The starting design is a 64-residue minibinder that lays two helices against the BTB/POZ domain-containing protein At3g05675 from Cryptomeria japonica.

Target sequence: MDAHSFEIGEKNDGDVILRIICANGVEFKGNPLYLHSHVLGSKSNFFQARLSEQWSLHMWSLMSPLEIKITVIPNGLAENYIKCIRFIYLSYKGKSNHFFGVDEALDIFPIASQLLFEEGIQACVHYLEAVPWTRQQSVKINSLQSNLQVSISADLSARLEISNSLTAEKIELFKKKLPQMLSDIGKNQIPISMSRLIMEKQLSEIFQGNACPAVEEVCRDAIINEFSLKIDRVKNVPVASRHY

Starting design: SKTMTKEELIEFFSTRIEFSKILVNILERSPDAGSPANRAQIRKLRRFIAYDEAFVAELRAELA

Predicted starting complex, target first:
């Protein structure tokens, strides 16, 4: 008998029943999942703790599988728990996960963190270090750094710092363009209300659709400050150096 | 909720192996040993004995 020839979901080959509860309280349509306590406990300290809490019942689990319930993380998808559990099984078998892109790693990473699946966390980090990111993916990765309680590798932190430095360069480029844009607006007799929209469009072009609110706020402040330097005799624009 | 050490995991699953072997022996000697339900249960117990033995062996190798 091959000791590693087990599969997820085989009803007569499991000692754990997992039920995934969606954020709205509704059971995931893929429930129940029939799983293996030695695999889960080996790779996930979350599952190990749950199995330890029910230790005496766990001894009988081959006669009556032990039920574990997990509530989906905020903004999470129940389907991604299947992906993470498959990764736990690959890891137990000594195999590497094949990520089909940055988005899959980003789907798995917060779940691996919830499940305390350290090998999965490290694999997501190492994958994210090694591959190119779209701008939207860069924003998601940066928010994970601020929200995670797990150690991020020095290489990933350095890469995020470089990405943030490139963002700072784009902010400075935008700031350098503001005086010329205001001069061109003046030459073309464009109303002040329209000039703000033009500057915000230029912001969007420089950042190529950056959705990060912090960057937008910095650039918006730069727009306001530049307007105050050119229209400081006008009381209808709130600026830090003007009394209104 | 306390996580188990590798030594505690070895003890737990070694105990389950022993328990499972006793259950197989009981079911094989049962008057119902030939029934499809008992045959399925005996196969499940033997699969998990193999799983648990491999897992315990891996844990012992990690401690060595």
């Amino acid at each position: 008998m091959d000791a590693h020839s087990f599969e997820i979901g085989e009803k007569n080959d499991g000692d754990v029943i997992l039920r995934i509860i969606c954020a709205n309280g509704v059971e995931f349509k893929g429930n129940p999942l029939y799983l293996h306590s030695h695999v889960l406990g080996s790779k996930s300290n979350f599952f190990q703790a749950r199995l330890s809490e029910q230790w005496s019942l766990h001894m009988w689990s081959l006669m009556s599988p032990l039920e574990i319930k997990i509530t989906v993380i905020p903004n999470g998808l129940a389907e991604n728990y299947i992906k993470c559990i498959r990764f736990i099984y690959l890891s137990y078998k000594g195999k590497s996960n094949h990520f089909f892109g940055v988005d899959e790693a980003l789907d798995i990473f917060p779940i691996a963190s919830q499940l305390l699946f350290e090998e999965g966390i490290q694999a997501c980090v190492h994958y994210l270090e090694a591959v190119p990111w779209t701008r939207q993916q860069s924003v998601k990765i940066n928010s994970l750094q601020s929200n995670l309680q797990v150690s991020i590798s020095a290489d990933l932190s350095a890469r995020l710092e470089i990405s943030n430095s490139l963002t700072a360069e784009k902010i400075e480029l935008f700031k350098k363009k503001l005086p010329q844009m205001l001069s061109d607006i003046g030459k073309n007799q464009i109303p002040i209300s329209m000039s703000r929209l033009i500057m915000e469009k230029q912001l969007s072009e420089i950042f190529q659709g950056n959705a990060c609110p912090a960057v937008e706020e910095v650039c918006r402040d730069a727009i306001i400050n530049e307007f105050s330097l050119k229209i400081d005799r006008v009381k209808n624009v709130p600026v830090a150096s003007r009394h209104y | 909720s306390k996580t188990m050490t590798k030594e505690e995991l070895i003890e737990f699953f070694s105990t389950r192996i022993e328990f499972s072997k006793i259950l197989v022996n009981i079911l094989e000697r049962s008057p119902d040993a030939g029934s499809p339900a008992n045959r399925a249960q005996i196969r499940k117990l033997r699969r998990f004995i193999a799983y648990d033995e491999a897992f315990v062996a891996e844990l012992r190798a990690e401690l060595a």

The binder's first helix sets Phe12, Phe13, Arg16 and Phe19 against the target stretch from Trp55 to Leu62. From the second helix, Phe48 and Tyr51 lie near target Asp13, while Phe55 meets target His38, Ser42 and Tyr92.

All structures and rankings here are computed, so every statement about binding is a prediction and none is a measurement. Each mutant carries swaps in the binder and is compared with the current lead, which at first is the starting design.

## Mutant 1

K44Q/A50L/E58F ranks far lower, with no reliable placement on the target. Binder Lys44 normally hydrogen-bonds to the backbone of target Gly14, which a shorter, neutral glutamine may do less well. The other swaps put hydrophobic groups where there was little or no target contact. Their effects cannot be separated.

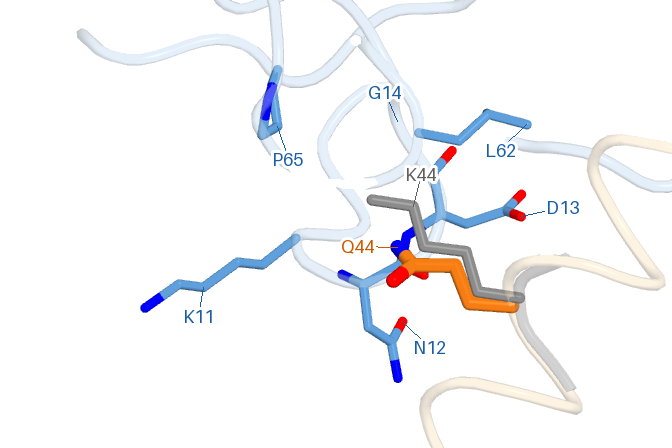
K44Q is overlaid on the earlier pose near target Asn12 and Gly14, with the old side chain gray, the new one orange and target residues blue. Throughout, dashed lines are the polar contacts of just the one model drawn; the discussion ignores those that don't recur across predictions.

## Mutant 2

F19K/F48W/F55A also ranks far lower, and its pose is uncertain. Three binder rings change at once: Phe19 from beside target Trp60, Phe48 from the surface around target Gly14 and His36, and Phe55 from against target His38 and Tyr92. Alanine removes the most packing surface, making F55A a plausible suspect, though it is not isolated.

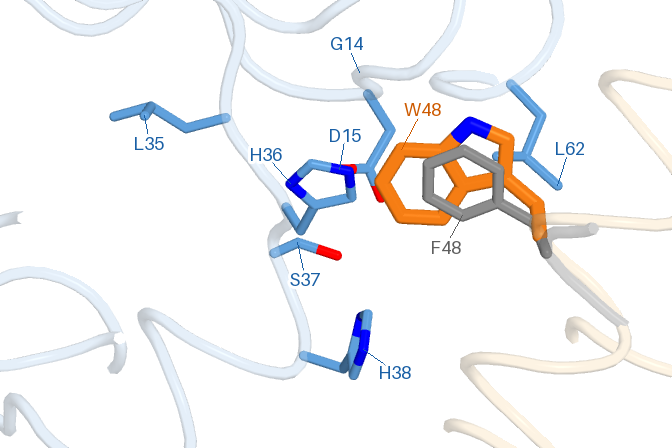
F48W is superimposed on the earlier pose beside target Gly14, Asp15 and His36.

## Mutant 3

With M4Q/L9S, the design ranks far lower and finds no dependable pose. Binder Met4 packs against target Ser52 and makes a backbone hydrogen bond to target Gln48, which Leu9 only grazes. Glutamine could keep a backbone bond, so lost hydrophobic packing, perhaps within the binder itself, is the likelier explanation.

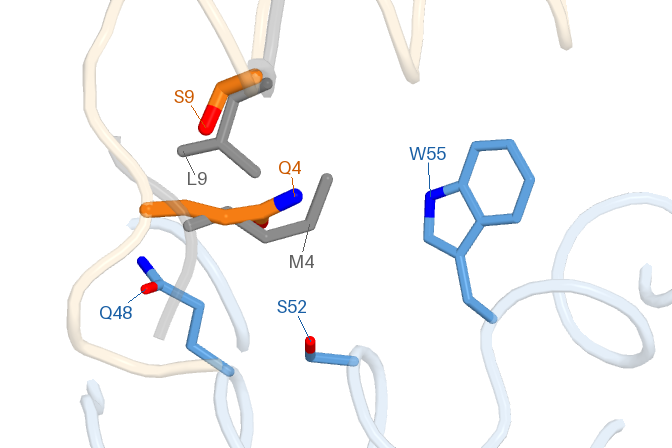
M4Q and L9S are placed on the earlier pose near target Gln48, Ser52 and Trp55.

## Mutant 4

F19L/F48M ranks far lower, leaving the docking unresolved. Both swaps stay hydrophobic but give up a ring. Binder Phe48 spans target Asp13, Gly14, Asp15, His36 and Leu62, a surface that flexible methionine may cover poorly. Altered packing between binder position 19 and target Trp60 could also contribute.

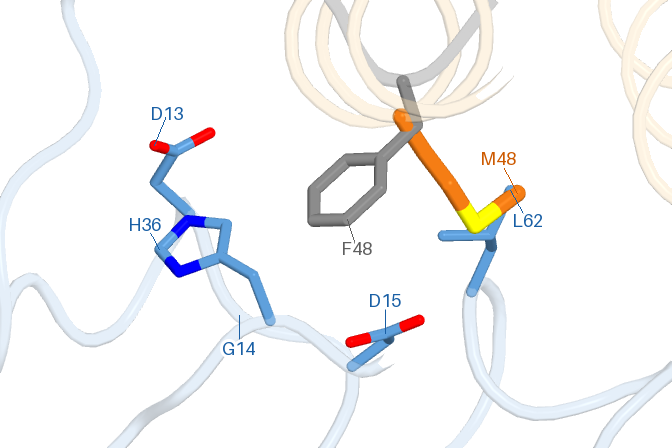
F48M is laid over the earlier pose among target Asp13, Gly14, Asp15, His36 and Leu62.

## Mutant 5

R16L/R46L ranks far lower and yields no trustworthy complex. Binder Arg16 forms a salt bridge with target Asp15 and a hydrogen bond with target Ser61, and a leucine side chain can make neither. Since binder Arg46 has no steady target contact, suspicion falls mainly on position 16.

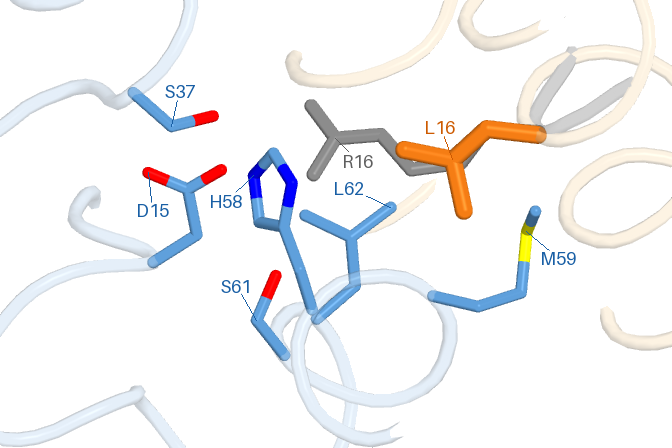
R16L is overlaid on the earlier pose near target Asp15, Ser61 and Leu62.

## Mutant 6

T3V/R16K ranks higher and becomes the current lead. Binder Val3 rests on target Asn45, as threonine did. Lys16 keeps the salt bridge to target Asp15, loses the Ser61 hydrogen bond, and packs on target Trp60 and Leu62.

The pose shifts: binder Phe13 gains target Ser37, Leu23 gains target Leu62, and Leu27 gains target Met63, while Phe12 and Thr15 leave target Met59. Keeping the charge with a slimmer side chain may allow this reseating, but neither swap is tested alone.

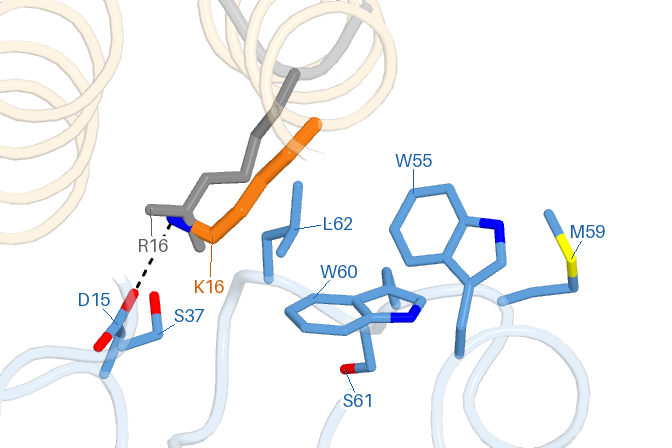
R16K is shown with target Asp15, Trp60, Ser61 and Leu62.

## Mutant 7

S1Q/F55V ranks far lower, without a convincing pose. Binder Ser1 only brushes target Ala49, whereas Phe55 lies against target His38, Ser42 and Tyr92. Short, branched valine probably cannot fill the ring's space, echoing the mutant that carried alanine here.

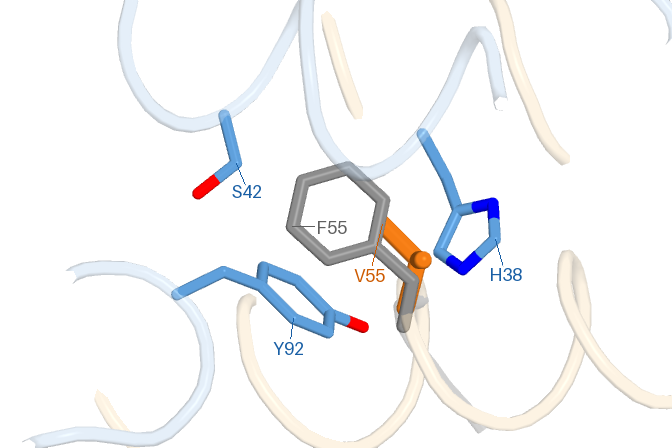
F55V is superimposed on the earlier pose beside target His38, Ser42 and Tyr92.

## Mutant 8

The combination F48W/A50E/E58K ranks lower. Binder Trp48 gains a hydrogen bond to the backbone of target Asp13 and reaches target Pro65, but gives up His36. Binder Lys44 also loses its bond to the target Gly14 backbone. Glu50 makes no steady contact, and Lys58 only skims target Tyr92. The larger ring's gains may be offset by these losses.

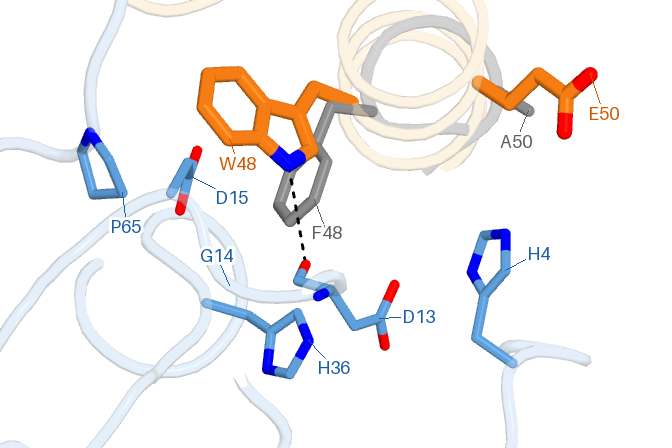
F48W and A50E are shown with target Asp13, Gly14, Asp15, His36 and Pro65.

## Mutant 9

For F13K/F19A/L45A, the design ranks far lower and cannot be placed reliably. In the current lead, binder Phe13 packs on target Ser37 and His38, Phe19 on target Trp55 and Met59, and Leu45 on target Leu62. Stripping hydrophobic surface from both helices probably removes too much support, though no single loss can be blamed.

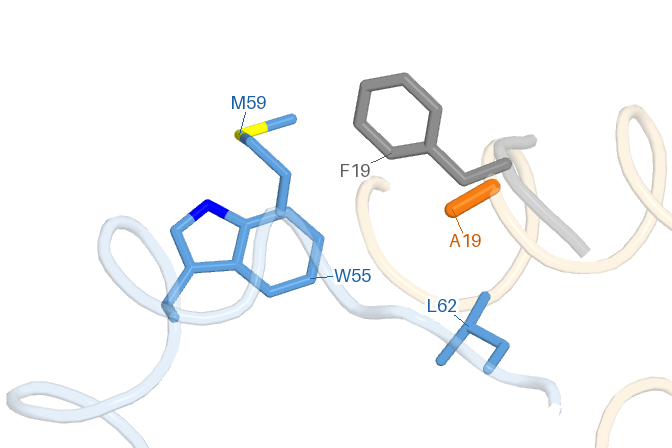
F19A is placed on the earlier pose near target Trp55, Met59 and Leu62.

## Mutant 10

K44R/F48W ranks lower than the current lead. Binder Trp48 again bonds to the target Asp13 backbone and trades target His36 for Pro65. Arg44 loses lysine's hydrogen bond to target Gly14 and merely grazes target Asn12. The arginine's lack of a firm partner may explain the decline.

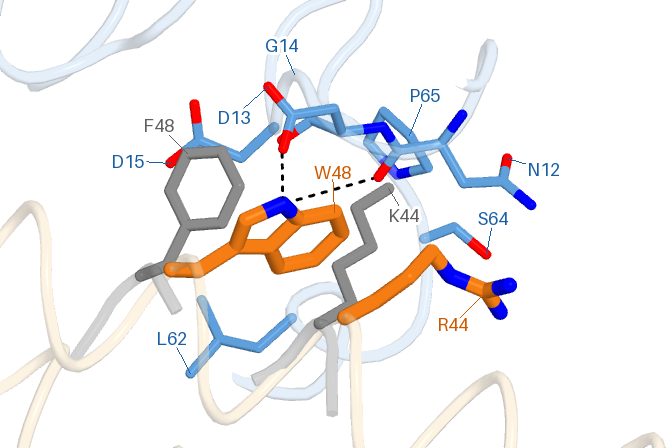
F48W and K44R are shown near target Asn12, Asp13, Gly14 and Pro65.

## Mutant 11

K44R/F48W/E58K ranks higher, and all three swaps are carried forward. Binder Arg44 now hydrogen-bonds to the backbone of target Met63, and Trp48 adds target Ser64 to the contacts it made in mutant 10. Binder Phe12, Phe19 and Ile22 gain packing, although Met4 loses its bond to target Gln48 and Arg47 its salt bridge to target Glu10.

Only E58K separates this from mutant 10, so it makes the difference in this background. Its faint contact with target Tyr92 does not explain why, and it was not enough in mutant 8. These swaps appear to depend on one another.

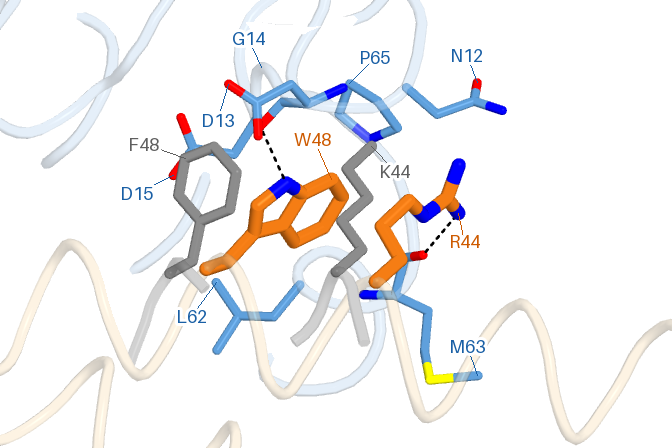
F48W and K44R are shown near target Asp13, Gly14, Met63 and Pro65.

## Mutant 12

F12L/W48M ranks far lower, with no settled pose. Binder Phe12 had been resting on target Leu51 and Ser52. Methionine lacks both the flat face of Trp48 and the ring NH that can bond to the target Asp13 backbone. Both mutants with Met48 fare badly, suggesting a need for a ring, although each also removes a second one.

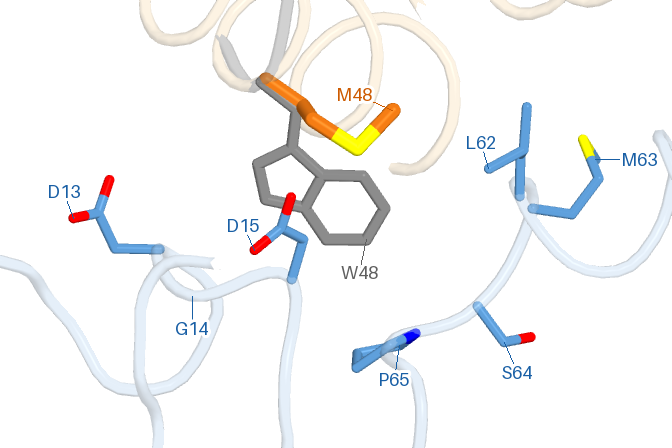
W48M is overlaid on the earlier pose beside target Asp13, Gly14, Ser64 and Pro65.

## Mutant 13

Swapping in F13I/R47M gives a design that ranks far lower and has no credible docking. Binder Phe13 loses the ring that meets target Ser37 and His38. Methionine at binder position 47 keeps a long chain but cannot form arginine's salt bridge to target Asp13. Either loss could be responsible.

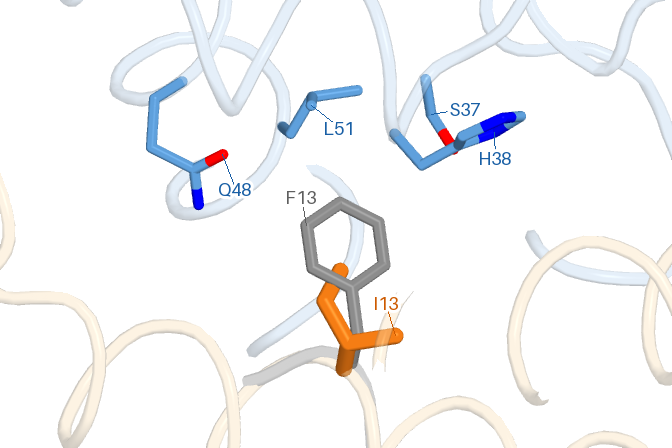
F13I is laid over the earlier pose near target Ser37, His38, Gln48 and Leu51.

## Mutant 14

F19K/S20I ranks higher and takes over as the current lead. Binder Lys19 only brushes target Met59 and Leu62, where phenylalanine packed, but Ile20 now sits against Leu62, which serine scarcely reached. The hydrophobic contact seems to have moved one position along.

Elsewhere, binder Met4 recovers its bond to target Gln48, Tyr51 gains target Ile8, and Lys58 bonds to the target Tyr92 backbone. A ring at position 19 is evidently dispensable in this setting.

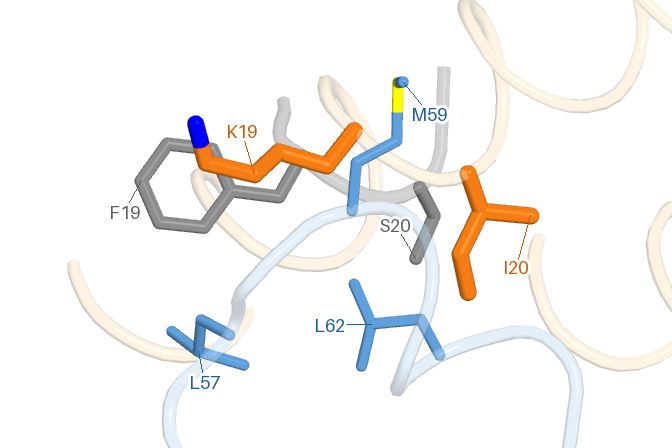
F19K and S20I are shown with target Leu57, Met59 and Leu62.

## Mutant 15

I20T/F55V ranks far lower. Binder Thr20, smaller and more polar than isoleucine, makes only glancing contact with target Leu62. Val55 keeps target His38 and Tyr92 but loses Ser42, and binder Tyr51 loses target Ile8. Both sites appear underfilled, and every mutant that shrinks Phe55 has now fared badly.

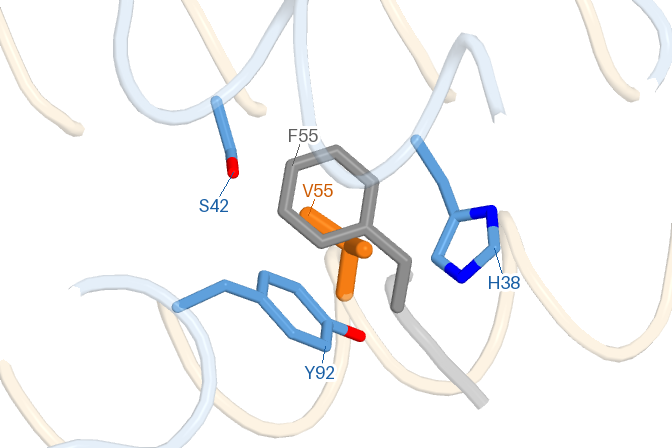
F55V is shown against target His38, Ser42 and Tyr92.

## Mutant 16

I26Q/N38T/R46N ranks higher, and its swaps are kept. Binder Gln26 gives up isoleucine's packing on target Met59 and Trp60, while positions 38 and 46 have no steady target contact before or after. Binder Ile22 and Leu23 also leave target Met59, and Leu23 leaves Trp60. Meanwhile, binder Phe12 and Lys16 gain target Trp60, and Lys19 gains target Trp55. The benefit may come indirectly from this repacking, but it cannot be assigned to one swap.

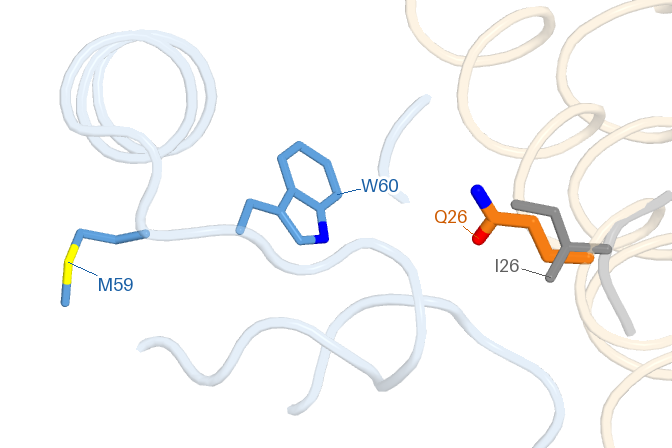
I26Q is shown beside target Met59 and Trp60.

## What the predictions favor

Mutant 16 is the best design overall, ranking far higher than the start with a confidently modelled interface. It carries T3V/R16K/F19K/S20I/I26Q/N38T/K44R/R46N/F48W/E58K.

Final design: SKVMTKEELIEFFSTKIEKIKILVNQLERSPDAGSPATRAQIRRLNRWIAYDEAFVAKLRAELA

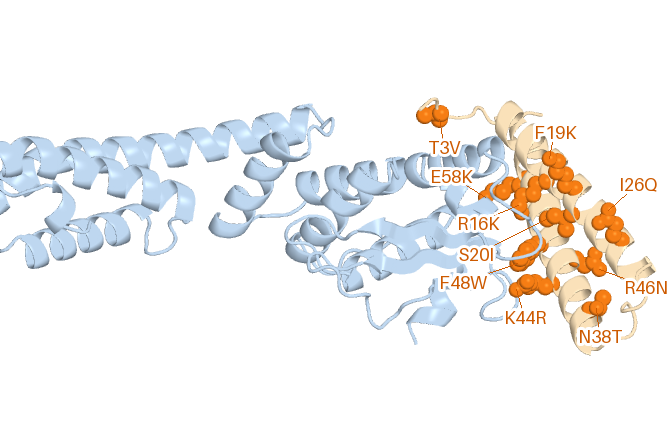
The final complex has the target in pale blue, the binder in pale orange, and side chains that differ from the start as orange spheres.

The predictions favor aromatic rings on both binder helices. Phe12 meets target Trp55 and Trp60, Phe13 meets target Ser37 and His38, and Phe55 covers target His38, Ser42 and Tyr92. Tyr51, never varied, packs on target His38 and hydrogen-bonds to target Asp13. Binder position 48 appears to need a ring over target Gly14 and Asp15, with tryptophan favored only when Arg44 and Lys58 accompany it.

The target's acidic patch favors positive partners: binder Lys16 for Asp15, and binder Arg47 for Glu10 and Asp13. Binder Asp52 remains close to the like charge of target Asp15, an untested possible weakness. Target Leu62 and Met63 suit aliphatic side chains, supplied by binder Ile20, Leu23, Leu27 and Leu45, while binder positions 19 and 26 can be polar.

Because the swaps all came in groups, the cautions are inferences. The predictions argue against removing the rings at binder positions 12, 13, 48 and 55, neutralizing positions 16 and 47, or putting polar side chains at 4, 9 and 20.